Minibinder design against ribonuclease VapC

The binder covered a mixed surface on ribonuclease VapC from Roseateles aquatilis: a helix with exposed hydrophobic side chains, the neighboring strands and loops, and the protein's N-terminal segment. All structures here were modeled, and every effect on binding is a prediction drawn from them, not a measurement.

Target sequence: MDRHRMVVDTSAWIEWLTRSDLGLWIDVILPSPEHCIMPSIVLVELLRWARRELVPNAYERVIAMSEQCHVETLDQELALFTDEVYARHRLPLADSIIYACARRHRVQVLTCDAHFEPLPFVQFQRKIGPRSQTMAREPVGAWSTRRAMRSEAGSSYLA

Starting design, a helical minibinder of 81 residues: MEKELEELKKALEDFMENGDEESLEKLIEALKKIVAKNPKFEDGYEFVERQLEFYLEYADDEEEREIIKKLIDLFMEGVKQ

Backbone model:
């Protein structure tokens, strides 16, 4: 059993990156970078979010962060499994990819997205208050070390 | 508050690495300390409970399952204090 690894979705990353009140708590519970699994759809969503942000270097911060995580590609096996998840749980397609990735690795999803709340193996983190910050801040420390990331494929599906 | 959050983070990392009663007791103590200073962190108890339930669902064998059941009992009793 791997106690450390989690799939972290876009909503949780955004709270962490903006250092919102919830993001401060997420900083406590977020695994070390080598234990964070980022489905490639999450990277796409974060990059699109970063282009809309007026905070300097948000796009470059997302890229640097992703280089320290395990970015998992949507390969054929995961795509086939995503269809099963989609049919079973009636999640939006992106959420189905994220959940399928977590189930494949036998890990939890860390998320602030209410679509995941009723699902098993989810750490749903509810907003703490009515005020949330959307400003991204520079990451603390050097998340600048470049590493080749490999997708991990291949555990059987567990539902 | 930054000090208490860092202590909680370390206690959580130690618990996730060691998975034993001693590390869980230290985690409970760190949680109580932070919640006493700022009750908005009360949801941290639910986070740990869900971690333990997850570990139970994915326990590799009966020995590990029994260890995790004991950890769940210790957590539930420790939080009640």
């Amino acid at each position: 059993m791997d106690r450390h690894r989690m799939v972290v979705d876009t909503s949780a990353w955004i709270e962490w990156l903006t250092r919102s009140d919830l993001g401060l708590w997420i900083d406590v519970i977020l695994p070390s970078p080598e234990h964070c699994i980022m489905p490639s759809i999450v990277l796409v969503e974060l990059l699109r979010w970063a282009r809309r942000e007026l905070v300097p270097n948000a796009y470059e911060r997302v890229i640097a962060m992703s280089e320290q995580c395990h970015v998992e590609t949507l390969d054929q096996e995961l795509a086939l499994f995503t269809d099963e998840v989609y049919a079973r749980h009636r999640l939006p397609l992106a959420d189905s990819i994220i959940y399928a990735c977590a189930r494949r690795h036998r890990v939890q999803v860390l998320t602030c997205d209410a679509h995941f709340e009723p699902l098993p193996f989810v750490q749903f983190q509810r907003k703490i208050g009515p005020r949330s910050q959307t400003m991204a801040r520079e990451p603390v420390g050097a998340w600048s070390t470049r590493r080749a990331m490999r997708s991990e494929a291949g555990s059987s599906y567990l539902a | 508050m930054e000090k208490e959050l860092e202590e909680l983070k370390k206690a959580l990392e130690d618990f996730m690495e060691n998975g034993d009663e001693e590390s869980l007791e230290k985690l409970i103590e760190a949680l109580k300390k932070i919640v006493a200073k700022n009750p908005k962190f009360e949801d941290g108890y639910e986070f740990v409970e869900r971690q333990l339930e997850f570990y139970l669902e994915y326990a590799d064998d009966e020995e590990e399952r029994e260890i995790i059941k004991k950890l769940i009992d210790l957590f539930m009793e420790g939080v009640k204090q």

In the starting model, the binder's first helix lay against target Val28 and Ile29. Its third helix ran from target Trp25 past Gln123 and Gln108 to Phe121 and the N-terminus. Each step made one or more replacements in the best design so far, called the reference, and was compared with it. Replacements always refer to binder residues.

1. Lys9→Leu + Tyr58→Glu scored far below the starting design, which remained the reference. In the first helix, Lys9 had formed a salt bridge with target Asp27, hydrogen-bonded to its backbone and rested on Val28, whereas Leu9 lay against target Arg150. In the third helix, Tyr58 had hydrogen-bonded to target Arg103 and covered Arg106 and Phe121. Glu58 instead touched target Met1 and paired with Arg106, while binder Tyr55 lost its bond to the target Arg3 backbone. The new salt bridge apparently could not offset these losses, although the cost of each replacement was not separated.

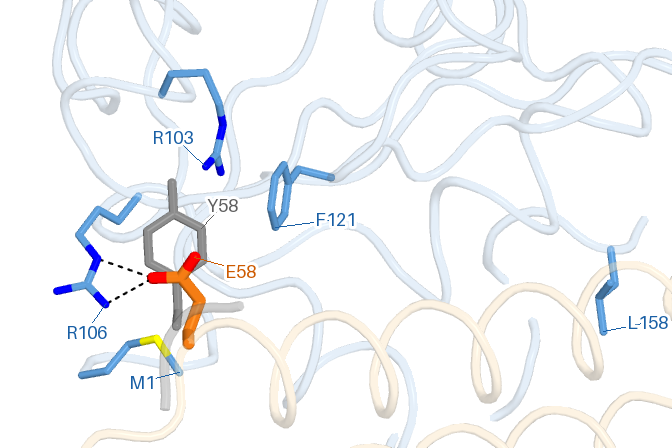
Tyr58→Glu near target Met1, Arg103, Arg106 and Phe121, with the old side chain in gray, the new one in orange and target residues in blue. Throughout, dashed lines are the polar contacts of just the one model drawn; a bond that most other predictions lack is treated as absent in the text.

2. Gly19→Ile + Gln51→Arg was predicted to strengthen binding and became the reference. Gly19, in a loop, had only grazed target Arg3, but isoleucine supplied a side chain that settled against both Met1 and Arg3. In the third helix, Gln51 had hydrogen-bonded to target Gln108 and Gln123. Arginine kept the Gln108 bond and exchanged the other for one to the target Arg3 backbone. Binder Tyr58 and Glu64 also gained contacts with target Met1, and binder Arg50 shifted from target Gln123 to Gln108. A closer hold on the target's N-terminus plausibly explained the gain, which could have come from either replacement.

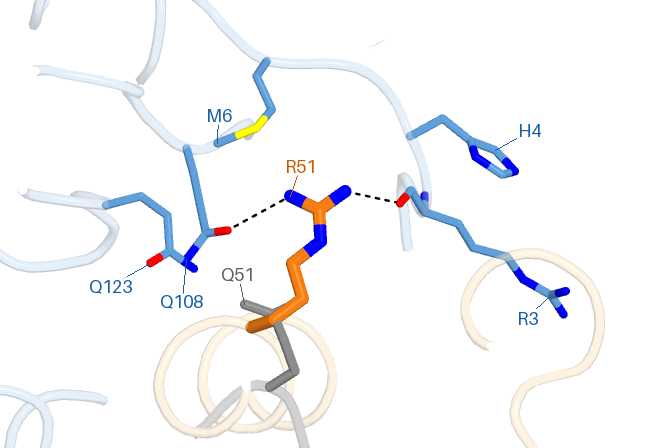
Gln51→Arg beside target Arg3, His4, Met6, Gln108 and Gln123.

3. With Glu17→Ala + Glu53→Gln, predicted binding was much weaker, and the pair was dropped. The backbone of Glu17, in the first helix, had hydrogen-bonded to target Arg3, while Ala17 only brushed target His4. Position 53, in the third helix, had no stable target contact with either side chain. Binder Ile19, Tyr58 and Asp60 all lost interactions with target Met1, although binder Met16 gained contact with target His4 and binder Glu64 paired with target Arg3. This suggested an unfavorable rearrangement around the N-terminus, without showing which replacement caused it.

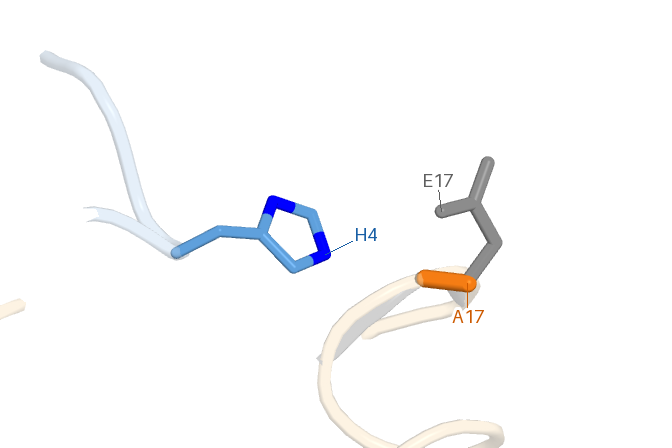
Glu17→Ala near target His4, with the old binder laid onto the new pose.

4. Asp43→Gln scored above the reference and was carried forward. Aspartate at this third-helix position had made only marginal contact with target Arg126. Glutamine lay against target Trp25 and Gln125 and hydrogen-bonded to the Arg126 backbone. Because it was made alone, this replacement accounted for the gain. The longer, neutral side chain probably suited a site that offered both an aromatic surface and a main-chain bonding partner.

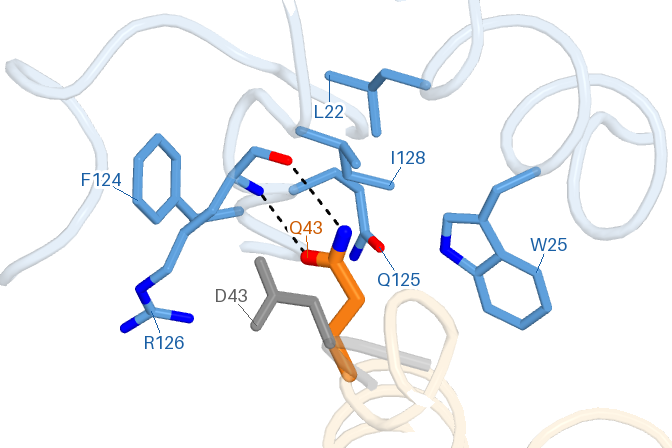
Asp43→Gln among target Trp25, Gln125, Arg126 and their neighbors.

5. Leu8→Val + Ile34→Leu was computed to be favorable, giving a new reference. In the first helix, Val8 touched target Trp25 and Val28, just as leucine had. In the second helix, Ile34 had made no lasting contact, and Leu34 only skimmed target Trp25. Binder Lys9 lost its hydrogen bond to the target Asp27 backbone. These contacts did not explain the improvement.

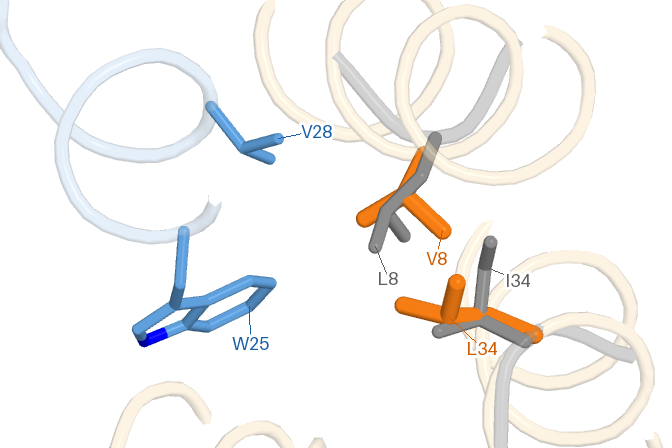
Leu8→Val + Ile34→Leu with target Trp25 and Val28.

6. Met16→Leu + Glu46→Ala left predicted binding about the same and was not kept. Both side chains at position 16, in the first helix, sat at the fringe of target Arg3 and His4. In the third helix, alanine removed the salt bridge between Glu46 and target Arg126. Binder Arg51 also lost its bond to target Gln108, while binder Arg50 gained one to the target Phe124 backbone. The salt bridge appeared either dispensable or readily compensated.

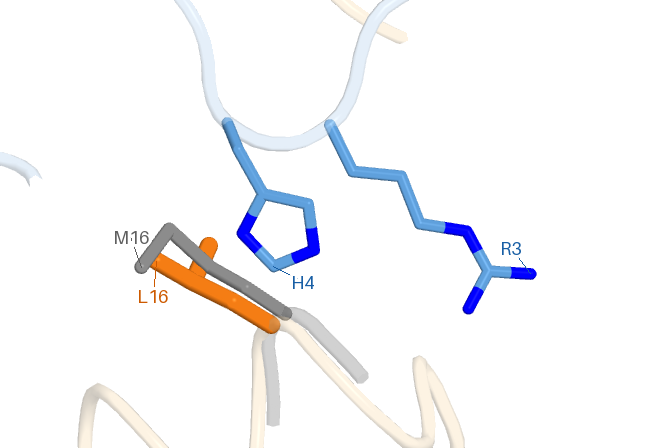
Met16→Leu beside target Arg3 and His4.

7. Met16→Glu scored about level with the reference, which stayed in place. Methionine had lightly touched target Arg3 and His4, and glutamate retained only a faint contact with His4. Binder Glu17 lost its backbone bond to target Arg3, and binder Gln43 and Tyr55 drew away from target Trp25 and Met1, respectively. Position 16 was probably peripheral enough to accept a charge.

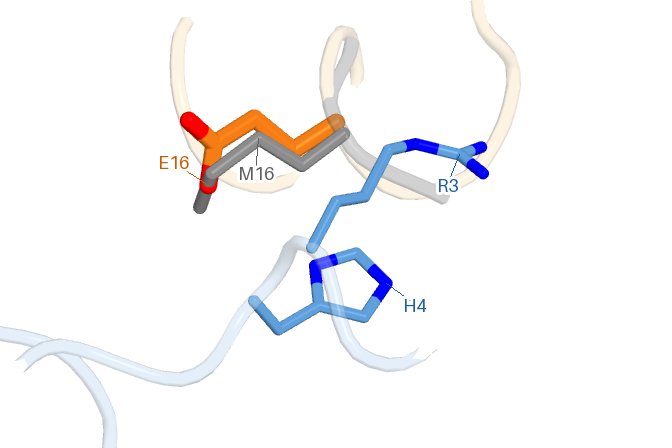
Met16→Glu near target Arg3 and His4.

8. Leu34→Gly + Phe47→Tyr was predicted to weaken binding greatly and was discarded. Glycine gave up the light contact between Leu34 and target Trp25. In the third helix, Phe47 had nestled against target Trp25, Ile29 and Gln123. Tyrosine lost Trp25 but kept the others, including the bond from its backbone to Gln123. Binder Phe41 and Ile68 also parted from target Ile128 and Met1, respectively. Glycine may have destabilized the second helix, or the added hydroxyl may have fitted poorly in a largely hydrophobic site. The paired change could not distinguish these explanations.

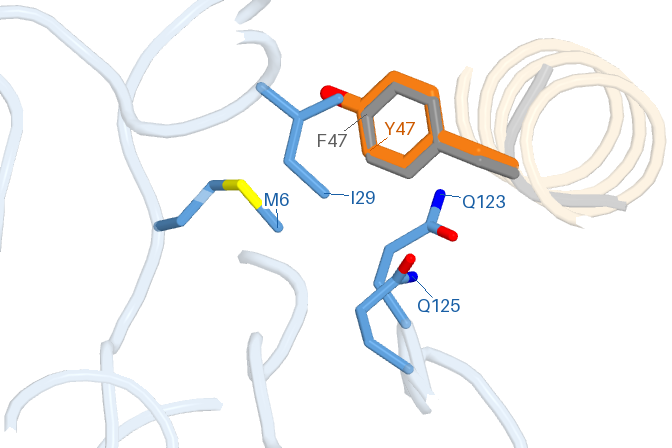
Phe47→Tyr near target Met6, Ile29, Gln123 and Gln125, with the old binder laid onto the new pose.

9. Arg51→Gln, a return to the starting residue, was computed to be roughly neutral, so arginine stayed. In the reference, Arg51 hydrogen-bonded to target Gln108 and the backbones of Arg3 and His4, and leaned on Met6. Glutamine bonded to target Gln108 and Gln123, and binder Arg50 switched from target Gln108 to the Phe124 backbone. Arginine's wider network thus brought no clear advantage. This pointed to Ile19 as the likelier source of the gain in step 2, although the surrounding sequence had since changed.

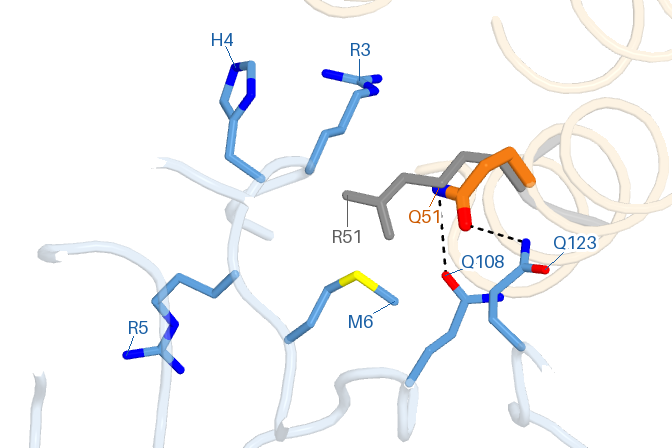
Arg51→Gln with target Arg3, His4, Met6, Gln108 and Gln123.

10. Gln43→Met + Arg51→His scored below the reference and was set aside. Methionine still reached target Trp25 but lacked glutamine's contacts with Gln125 and Arg126, including the backbone hydrogen bond. Histidine gave up arginine's hold on the target's N-terminal segment and bonded to target Gln108 and Gln123. Since glutamine had used those same partners without penalty in step 9, position 43 was the more likely source of the loss, though neither replacement was tested alone.

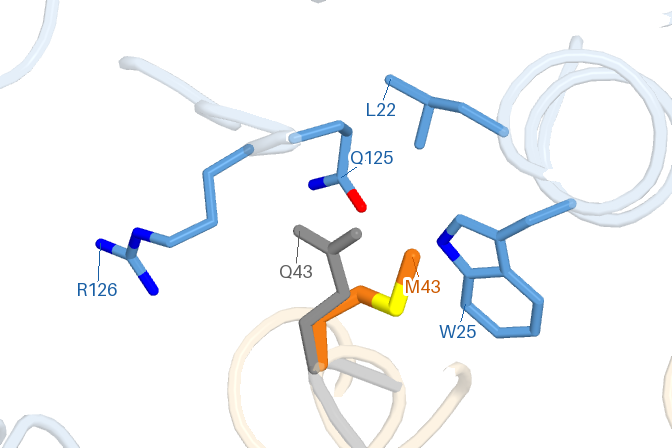
Gln43→Met near target Leu22, Trp25, Gln125 and Arg126, with the old binder laid onto the new pose.

11. After Arg51→Gln + Ile68→Leu, predicted binding was essentially unchanged, and the reference was retained. Gln51 again bonded to target Gln108 and Gln123 and left the N-terminal backbone. In the fourth helix, Ile68 had rested against target Met1, whereas leucine found no consistent partner. That particular contact with Met1 seemed to contribute little.

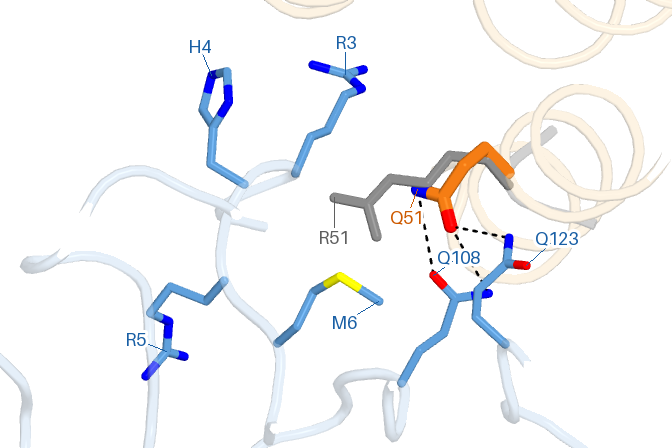
Arg51→Gln alongside target Arg3 to Met6, Gln108 and Gln123.

12. Met16→Leu on its own scored about the same as the reference and was not adopted. Like methionine, leucine only grazed target Arg3 and His4, and no other contacts changed. The result agreed with steps 6 and 7 in suggesting a tolerant position at the edge of the interface.

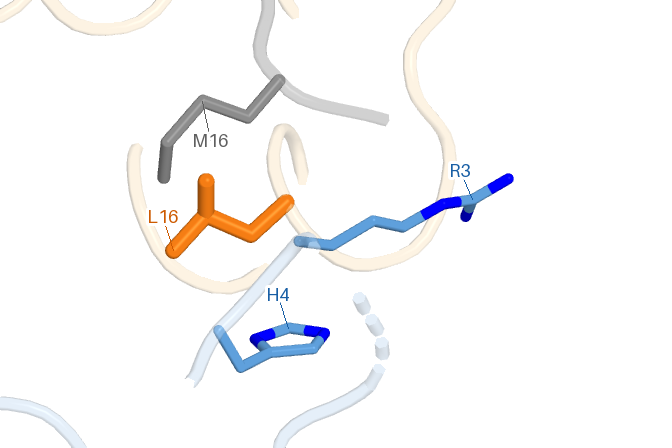
Met16→Leu next to target Arg3 and His4.

13. Phe41→Tyr + Asp60→Glu had no clear effect on predicted binding, and the reference stood. Both loop positions kept their partners: the ring at 41 lay against target Trp25 and Ile128, and the acid at 60 bonded to the target Met1 backbone. Binder Arg50 added a bond to the target Val122 backbone without evident benefit. These conservative replacements presumably preserved the chemistry each site used.

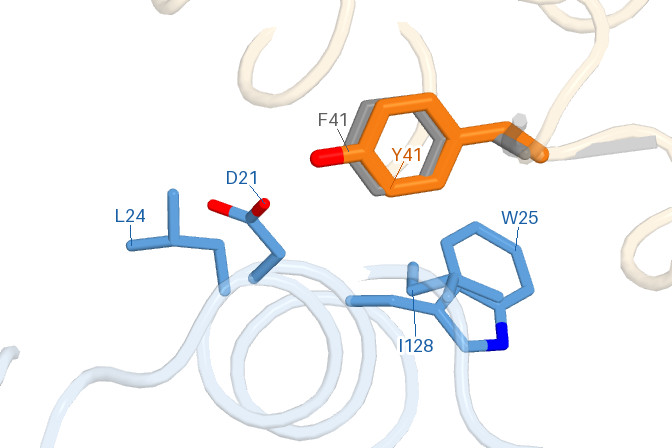
Phe41→Tyr among target Asp21, Leu24, Trp25 and Ile128.

14. Tyr58→Gln was computed to be about neutral and was not carried forward. Glutamine kept tyrosine's contact with target Met1 and bonded to the Arg106 backbone, but lost the Arg103 bond and the ring's packing against Arg106 and Phe121. An aromatic residue therefore seemed unnecessary here. By inference, the large loss in step 1 came from glutamate in particular, from replacing Lys9, or from both.

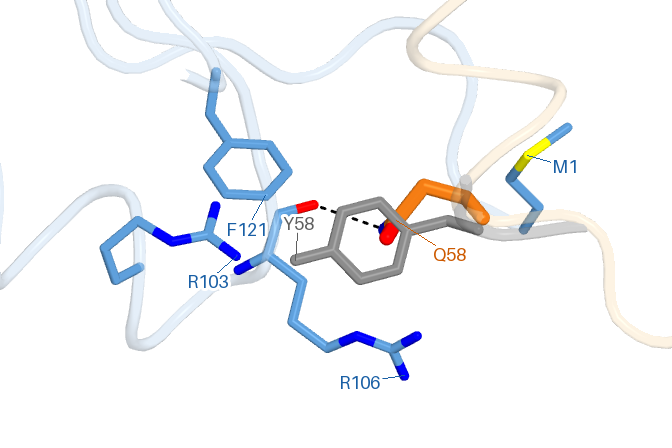
Tyr58→Gln with target Met1, Arg103, Arg106 and Phe121.

15. Arg51→Met scored on a par with the reference, which was kept. Methionine made none of arginine's hydrogen bonds and only brushed target Gln108 and Gln123. Among other shifts, binder Arg50, Phe54 and Glu64 gained contacts with target Val122, Met1 and Arg3, respectively. Either these compensated or the polar bonds at position 51 mattered little.

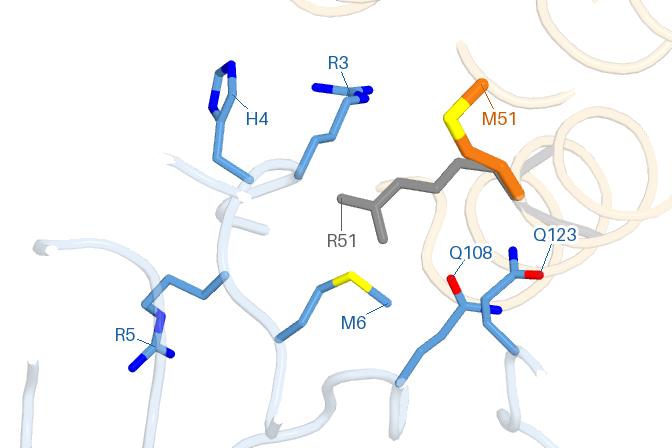
Arg51→Met near target Arg3, His4, Met6, Gln108 and Gln123.

16. With Asn18→Gly, predicted binding stayed about the same, and the replacement was not kept. At the end of the first helix, both residues made only glancing contact with target Arg3, so the side chain probably added little. Binder Glu6 came close to the like-charged target Asp27 without an apparent penalty.

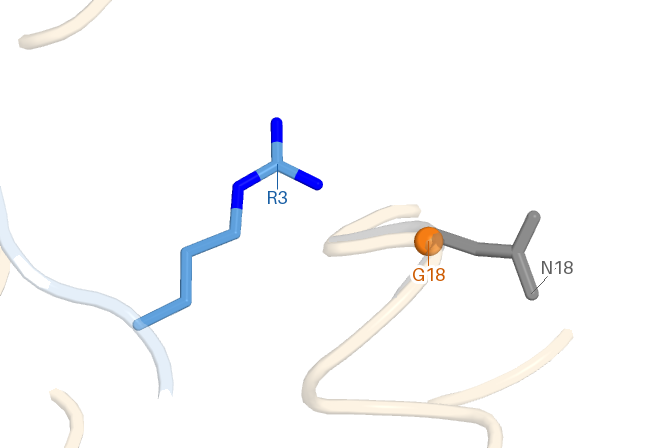
Asn18→Gly beside target Arg3.

The best design overall was the reference established in step 5. It carried Leu8→Val + Gly19→Ile + Ile34→Leu + Asp43→Gln + Gln51→Arg, scored far above the starting design, and had a confidently predicted interface.

Final design: MEKELEEVKKALEDFMENIDEESLEKLIEALKKLVAKNPKFEQGYEFVERRLEFYLEYADDEEEREIIKKLIDLFMEGVKQ

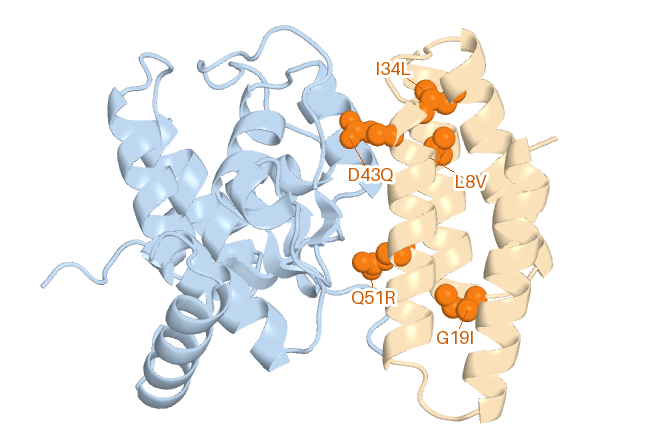
The whole final complex, with the target in pale blue, the binder in pale orange and side chains that differ from the start as orange spheres.

The predictions favored a binder that covered the target's hydrophobic helix while also holding its N-terminal segment. Nonpolar binder residues Leu5, Val8, Leu12, Phe41 and Phe47 covered target Trp25, Val28 and Ile29, with binder Lys9 pairing with target Asp27 alongside. The clearest single preference was for glutamine at binder position 43, long enough to reach target Trp25 and able to bond to the Arg126 backbone. At the other end, the models favored a hydrophobic side chain at binder position 19 against target Met1 and Arg3, an inference from a paired replacement. Binder Tyr55 also lay on those residues and binder Phe54 on target Arg106 to Gln108, but neither was varied.

Binder positions 16, 18, 41, 46, 60 and 68 tolerated the alternatives tried, position 51 accepted arginine, glutamine or methionine, and position 58 accepted tyrosine or glutamine. The predictions disfavored Gln43→Met + Arg51→His and strongly disfavored Lys9→Leu + Tyr58→Glu, Glu17→Ala + Glu53→Gln and Leu34→Gly + Phe47→Tyr. Because those penalties all came from pairs, the cautious reading was to keep Lys9, Glu17, Gln43, Phe47 and Glu53, and to avoid glycine at position 34 and an acid at position 58.